Client: The target is a nuclear transport factor 2 family protein from an unclassified Sphingomonas.

Target sequence: MLSRESADRLAIRELIDRYHAAINRHDWELLDTLFAPDAVWEARAPIDLRFDGHDAVMTGLRNSVLRQELLVQTCSGVTVVLEDASRAMVTSTLIEFGRERENGHPWCAVAFYDDEVRKDHGRWKFTRRALQVRYLGDSSLTGQVFVPERICPAGNSAPTKGSFGRMLGWG

Starting minibinder: SEEENLRKAKEKAKEFVKTDKAKELYKKNRDQGYSPLKAAERLFAYFAFVYGRGLVYFRKKLIAELLRLIQEQ

The two are predicted to dock like this:
Amino acid sequence: MLSRESADRLAIRELIDRYHAAINRHDWELLDTLFAPDAVWEARAPIDLRFDGHDAVMTGLRNSVLRQELLVQTCSGVTVVLEDASRAMVTSTLIEFGRERENGHPWCAVAFYDDEVRKDHGRWKFTRRALQVRYLGDSSLTGQVFVPERICPAGNSAPTKGSFGRMLGWG
Amino acid sequence: SEEENLRKAKEKAKEFVKTDKAKELYKKNRDQGYSPLKAAERLFAYFAFVYGRGLVYFRKKLIAELLRLIQEQ
């Protein structure tokens, strides 16, 4: 087993975790760093939605998240296939719960992510995230949503840049 | 109220079916061989995902509404 291969697998798994952590905590600064300039985010048929390029992806993801008064993404079943030293494919399973801000209706989704990732200047980034929704329905999450005082990225709970932010965000 | 939320959801459906995206997706589904109802069902997936996933609360009613609105165009 190569030391570099093991390091790459760990870094790619962390990329997946950073994405969902950023979504769950509204950490747009962190999320911004996870996508390549030419990245694509899409939901496959029958959703059939696509954002092309870093800025469109960021805008699309942020708008989707902010529509929710509650959104939690959990990801598991992460499998990494290294294509070469700088490219990999990743598959994973997403379970997502949310509650729509406008109408208060809870929903849940189960989906697969099929990802393409590339190592750019020593850092792994998404070049493509393709969501395959397997279930989208209402949910029984009708309970109380606790609104935290500081979920916004500019609050005291937001990680700072650099190693300090990494230590705080990974506990 | 549930009645008000459904009314708002139907208004969103009315505006959505007028868009180029809705027309494109419905045609794409029909060209692939899906029946009008099945094509409307698949269009609803896009509609809910983009306009608010909470719309699935009214899934059956909104699929019927989308089909009705599309056929009236």
């Amino acid at each position: 087993m190569l030391s570099r291969e093991s390091a790459d697998r760990l870094a790619i798994r962390e990329l997946i975790d950073r994405y969902h952590a950023a979504i769950n905590r509204h950490d747009w600064e962190l999320l911004d760093t996870l996508f390549a300039p030419d990245a694509v985010w899409e939901a496959r048929a029958p959703i059939d939605l696509r954002f092309d390029g870093h800025d469109a992806v960021m805008t699309g993801l942020r708008n989707s998240v902010l529509r929710q008064e509650l959104l939690v993404q959990t990801c598991s079943g992460v499998t990494v296939v290294l294509e070469d030293a700088s490219r990999a494919m990743v598959t994973s399973t997403l379970i997502e719960f949310g509650r729509e801000r406008e109408n208060g209706h809870p929903w849940c989704a189960v989906a697969f992510y099929d990802d393409e990732v590339r190592k750019d200047h020593g850092r792994w980034k998404f070049t493509r995230r393709a969501l395959q929704v397997r279930y989208l329905g209402d949910s029984s999450l009708t309970g109380q949503v606790f609104v935290p005082e500081r979920i916004c990225p500019a609050g005291n709970s937001a990680p700072t840049k650099g190693s300090f932010g990494r230590m705080l965000g990974w506990g | 109220s549930e009645e008000e939320n459904l009314r708002k959801a139907k208004e969103k459906a009315k505006e959505f079916v007028k868009t180029d995206k809705a027309k494109e997706l419905y045609k794409k589904n029909r060209d692939q061989g899906y029946s009008p109802l099945k094509a409307a069902e698949r269009l609803f997936a896009y509609f809910a995902f983009v306009y608010g996933r909470g719309l699935v609360y009214f899934r059956k009613k909104l699929i019927a509404e989308l089909l009705r609105l599309i056929q009236e165009q």

Consultant: Every structure and outcome here is a model's prediction rather than a laboratory finding.

Client: What happens with L to R at position 25 and R to K at position 42?

Consultant: The pair underperforms the starting design in silico. Binder L25 rests against target D48, while R25 adds a salt bridge to it and hydrogen bonds to the target backbone from P46 to D48. Binder K42 touches target P46, as R42 does. These contacts don't explain the decline.

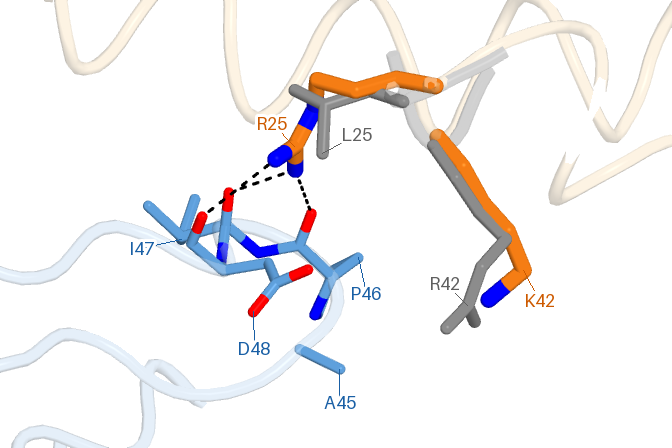
Replacements at binder positions 25 and 42 near target P46 to D48, with old side chains gray, new ones orange and target residues blue. These views use one predicted model apiece and draw its polar contacts as dashes; only those that persist from model to model count as bonds in the text.

Client: And F to Y at position 58?

Consultant: The predicted effect is neutral. Either ring lies against target H105, and the added hydroxyl finds no partner on the target.

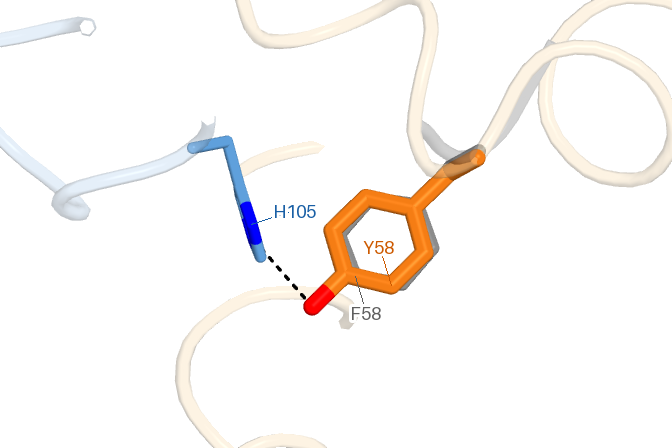
F to Y at binder position 58, beside target H105.

Client: How about K to R at position 28?

Consultant: It performs about the same in silico. Both positive side chains form a salt bridge with target D48, so they seem interchangeable here.

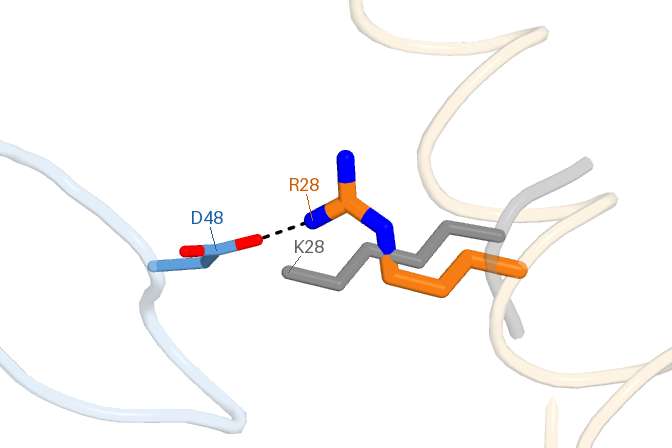
K to R at binder position 28, beside target D48.

Client: What does A to Y at position 48 do?

Consultant: Predicted stability hardly moves. The tyrosine settles against target L136, which alanine only grazes, but binder R53 loses its contacts with target L136 and S64. Gains and losses may cancel, and the starting design remains the running best.

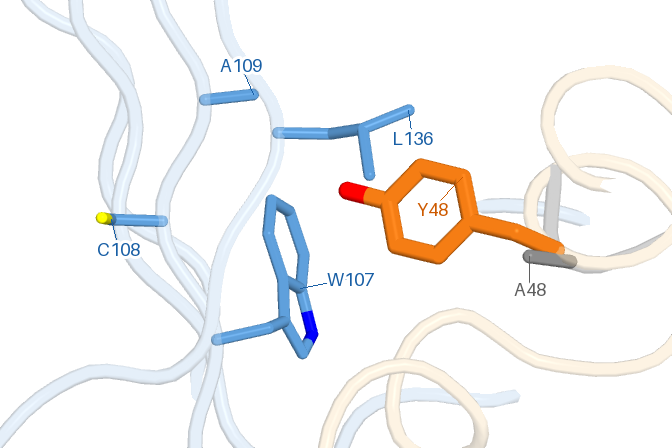
A to Y at binder position 48, with target W107 and L136.

Client: Next is G to N at position 52, with V to Y at position 56.

Consultant: This design is expected to be a stronger binder and becomes the running best. In the binder's loop, G52 hardly reaches the target, whereas N52 lies against target E100 and hydrogen-bonds to target N103. In helix 4, Y56 keeps valine's contacts with target L136 and G137 but not D138. The new polar contact plausibly helps, though neither replacement can be credited alone.

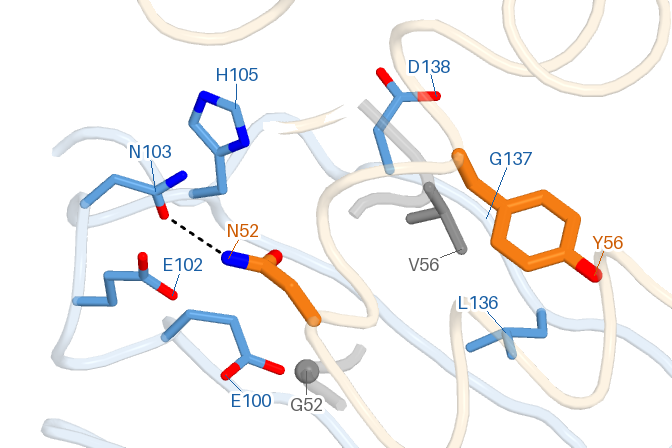
Replacements at binder positions 52 and 56, with target E100, N103, L136 and G137.

Client: On that design, what about F to M at position 47 and R to W at position 53?

Consultant: The predicted effect is strongly negative, and the binder cannot be placed reliably, so its new contacts are unknown. Binder F47 has no lasting target contact. Binder R53 hydrogen-bonds to target S64, makes a backbone hydrogen bond with E100, and lies against W107 and L136. Losing that arginine is the likelier cause, although F47 could support the fold.

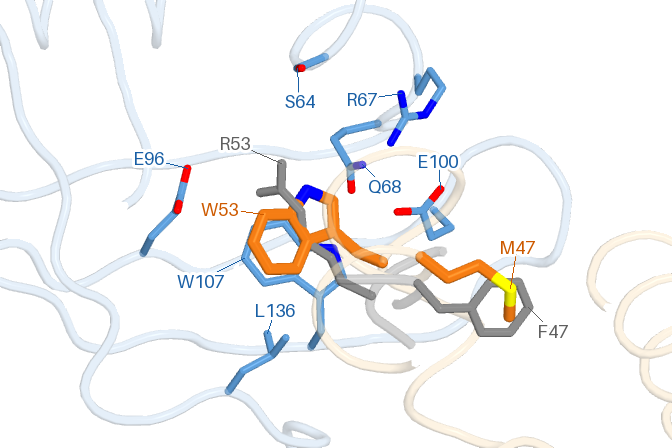
Replacements at binder positions 47 and 53, with target S64, E100, W107 and L136.

Client: What follows from K to S at position 28 and R to N at position 53?

Consultant: Together they are predicted to destabilize the complex greatly. Binder S28 gives up the salt bridge to target D48. Binder N53 keeps the backbone bond with target E100 but loses S64, W107 and L136, probably because it is too short. Either loss could contribute.

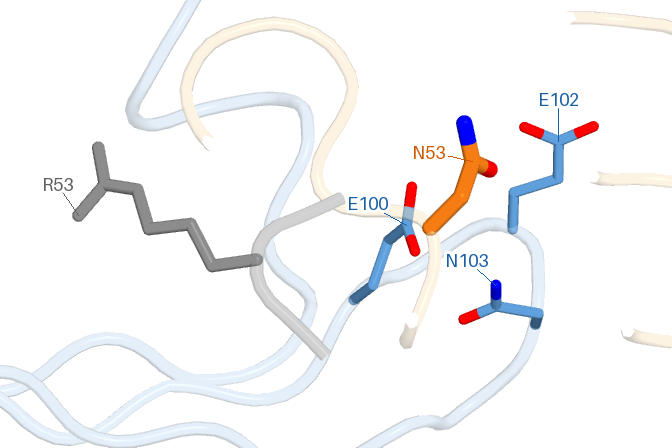
R to N at binder position 53 near target E100, E102 and N103, with the old binder overlaid on the new pose.

Client: And V to M at position 50, with R to Y at position 53?

Consultant: A much weaker binder is expected. Like valine, binder M50 touches target L49 and makes a backbone hydrogen bond with target R67. Binder Y53 preserves the contacts with target E100, W107 and L136, yet lacks the bond to S64. This suggests that filling the space is insufficient without arginine's polar tip, though methionine may share responsibility.

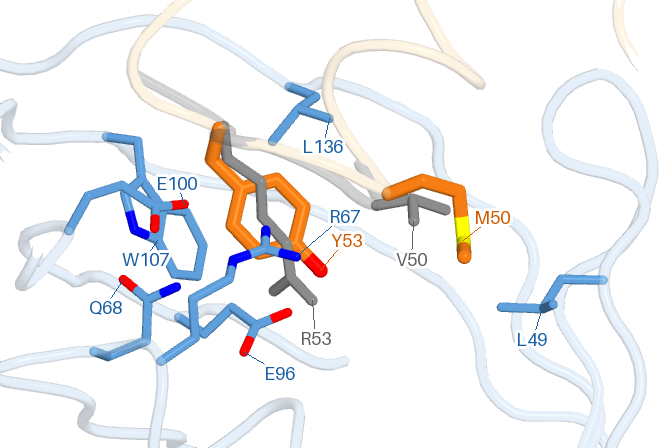
Replacements at binder positions 50 and 53, with target L49, R67, W107 and L136.

Client: How does T to D at position 19 fare alongside F to I at position 49?

Consultant: That variant underperforms badly in silico. Neither residue at binder position 19 holds a steady target contact. Binder F49 sits in a hydrophobic pocket formed by target W41, A43, I47, L49 and L131. Of these, isoleucine retains only I47, while picking up L136. An underfilled pocket is the probable explanation, but the trial doesn't separate the replacements.

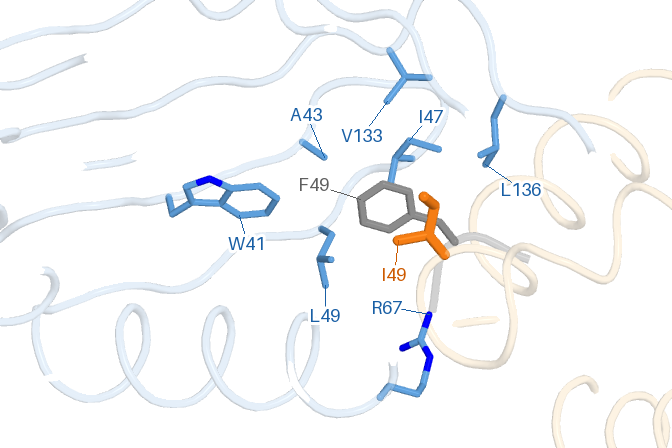
F to I at binder position 49, with target W41, A43, I47 and L49.

Client: What about N to Q at position 5 and R to F at position 42?

Consultant: Predicted binding is essentially unchanged. Binder Q5 keeps asparagine's hydrogen bond to target H105 and also reaches the backbone of target N103. Binder F42 leans on target P46 as arginine does, so that contact seems not to need a charge.

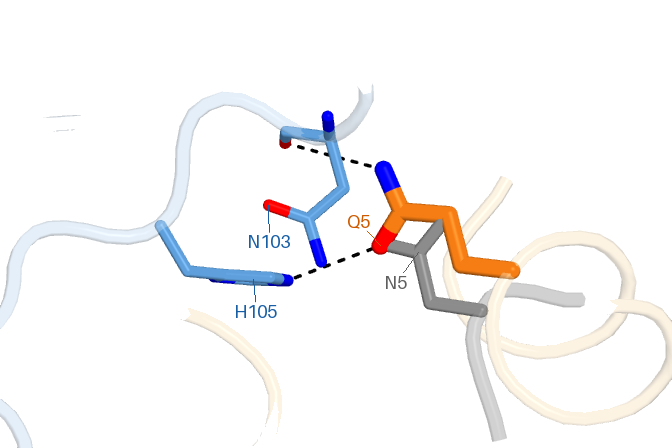
N to Q at binder position 5, with target N103 and H105.

Client: And R to P at position 53, by itself?

Consultant: The predicted effect is large and negative. Proline still touches target W107 but loses S64, E100 and L136. It also lacks a backbone NH and may distort the binder's helix 4. This trial isolates position 53, supporting the inference that losing arginine hurts the paired variants too.

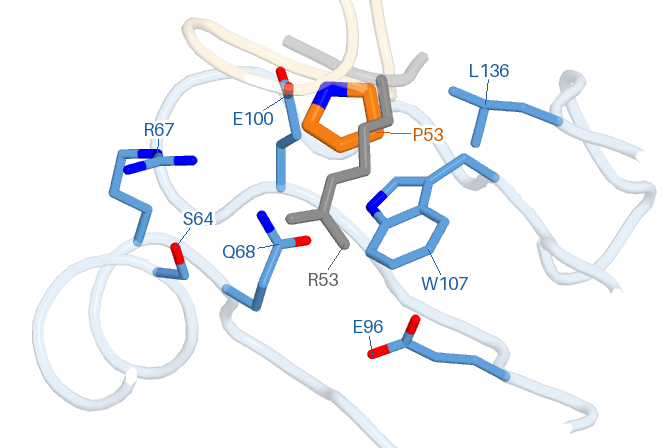
R to P at binder position 53, with target S64, E100, W107 and L136.

Client: What does Y to L at position 51 bring?

Consultant: It matches the running best in silico, more or less. The hydrogen bond to target R67 comes from the binder's backbone, and leucine keeps it.

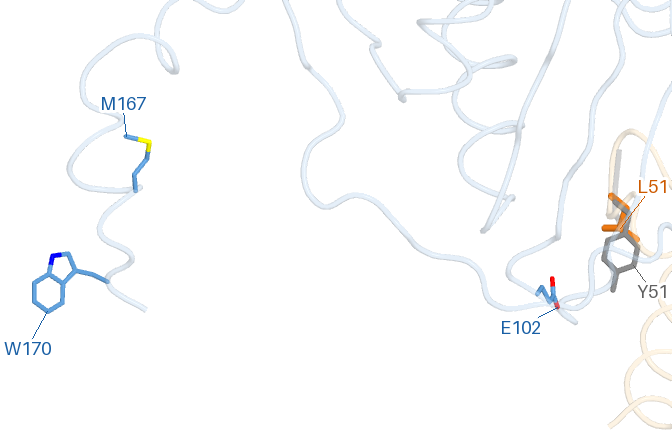
Y to L at binder position 51, with target E102, M167 and W170.

Client: And Y to F at position 51?

Consultant: No real change in stability is predicted. The backbone bond to target R67 persists, so neither ring nor hydroxyl appears necessary. The running best keeps tyrosine.

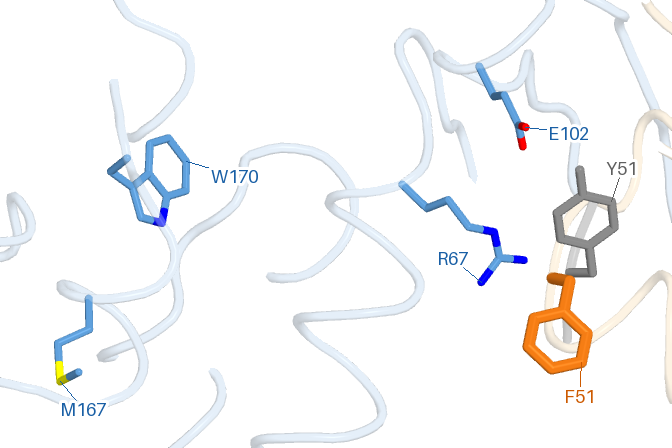
Y to F at binder position 51, with target R67, E102, M167 and W170.

Client: How does Y to R at position 46 turn out?

Consultant: It is predicted to stabilize the complex, making this the running best. Binder Y46 only brushes the target's P46 to D48 stretch. Arginine lies along target I47 and hydrogen-bonds to the backbone of I47 and D48, where carbonyl oxygens would suit its donor groups. That probably explains the gain, although contacts also shift elsewhere: binder K21 takes over the salt bridge to target D48 from K28.

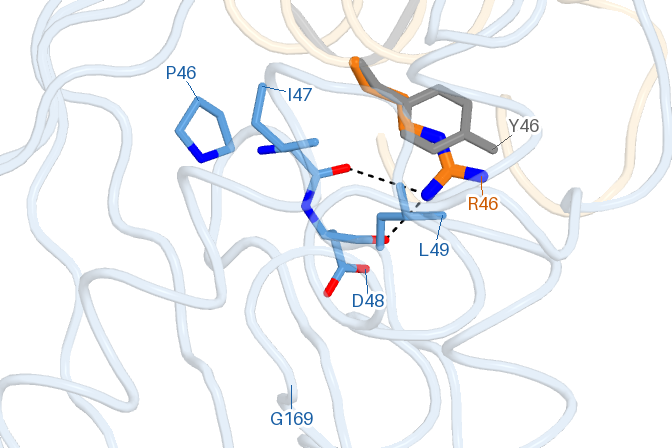
Y to R at binder position 46, with target P46, I47 and D48.

Client: From there, what about A to L at position 48 and V to I at position 50?

Consultant: The predicted effect is negative, so neither is kept. Binder L48 reaches target L136, and I50 retains valine's backbone bond to target R67, while binder F58 loses target H105. Extra bulk might shift the fit, but the contacts give no clear cause.

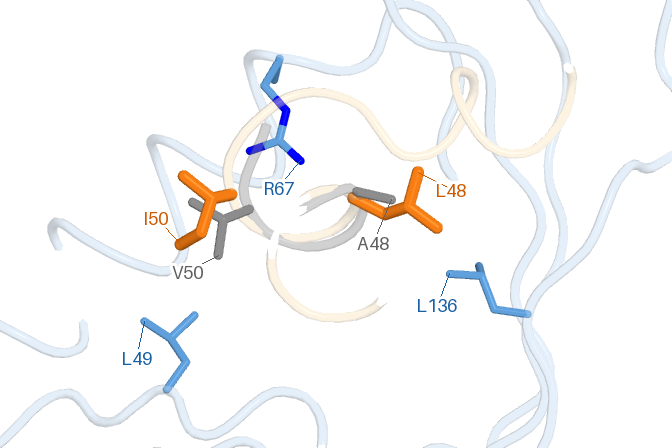
Replacements at binder positions 48 and 50, with target L49, R67 and L136.

Client: Which design is best overall?

Consultant: The one carrying Y to R at position 46, G to N at position 52 and V to Y at position 56. It outperforms the start in silico, with a confidently predicted interface.

Final sequence: SEEENLRKAKEKAKEFVKTDKAKELYKKNRDQGYSPLKAAERLFARFAFVYNRGLYYFRKKLIAELLRLIQEQ

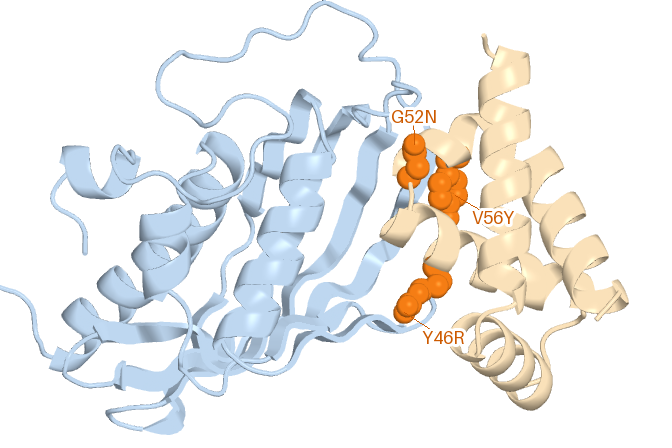
The final complex, with the target pale blue, the binder pale orange and side chains differing from the start as orange spheres.

Client: So what does this target want from a binder?

Consultant: The predictions favor arginine at binder position 53, long enough to lie against target W107 and L136 while bonding to S64 and, in the final model, forming a salt bridge with E96. They favor phenylalanine at binder position 49 for the pocket around target W41, and arginine at binder position 46 for the backbone of target I47 and D48. Binder N52 and Y56 are favored as a pair.

Binder positions 49 to 51 hold target R67 through their backbone, and position 51 tolerates leucine or phenylalanine. Either phenylalanine or tyrosine suits binder position 58, against target H105.

The predictions argue against replacing binder R53 and, less directly, against shrinking F49. Avoid adding contacts for their own sake, since designs with arginine at binder position 25 or bulkier residues at 48 gain contacts without any predicted benefit.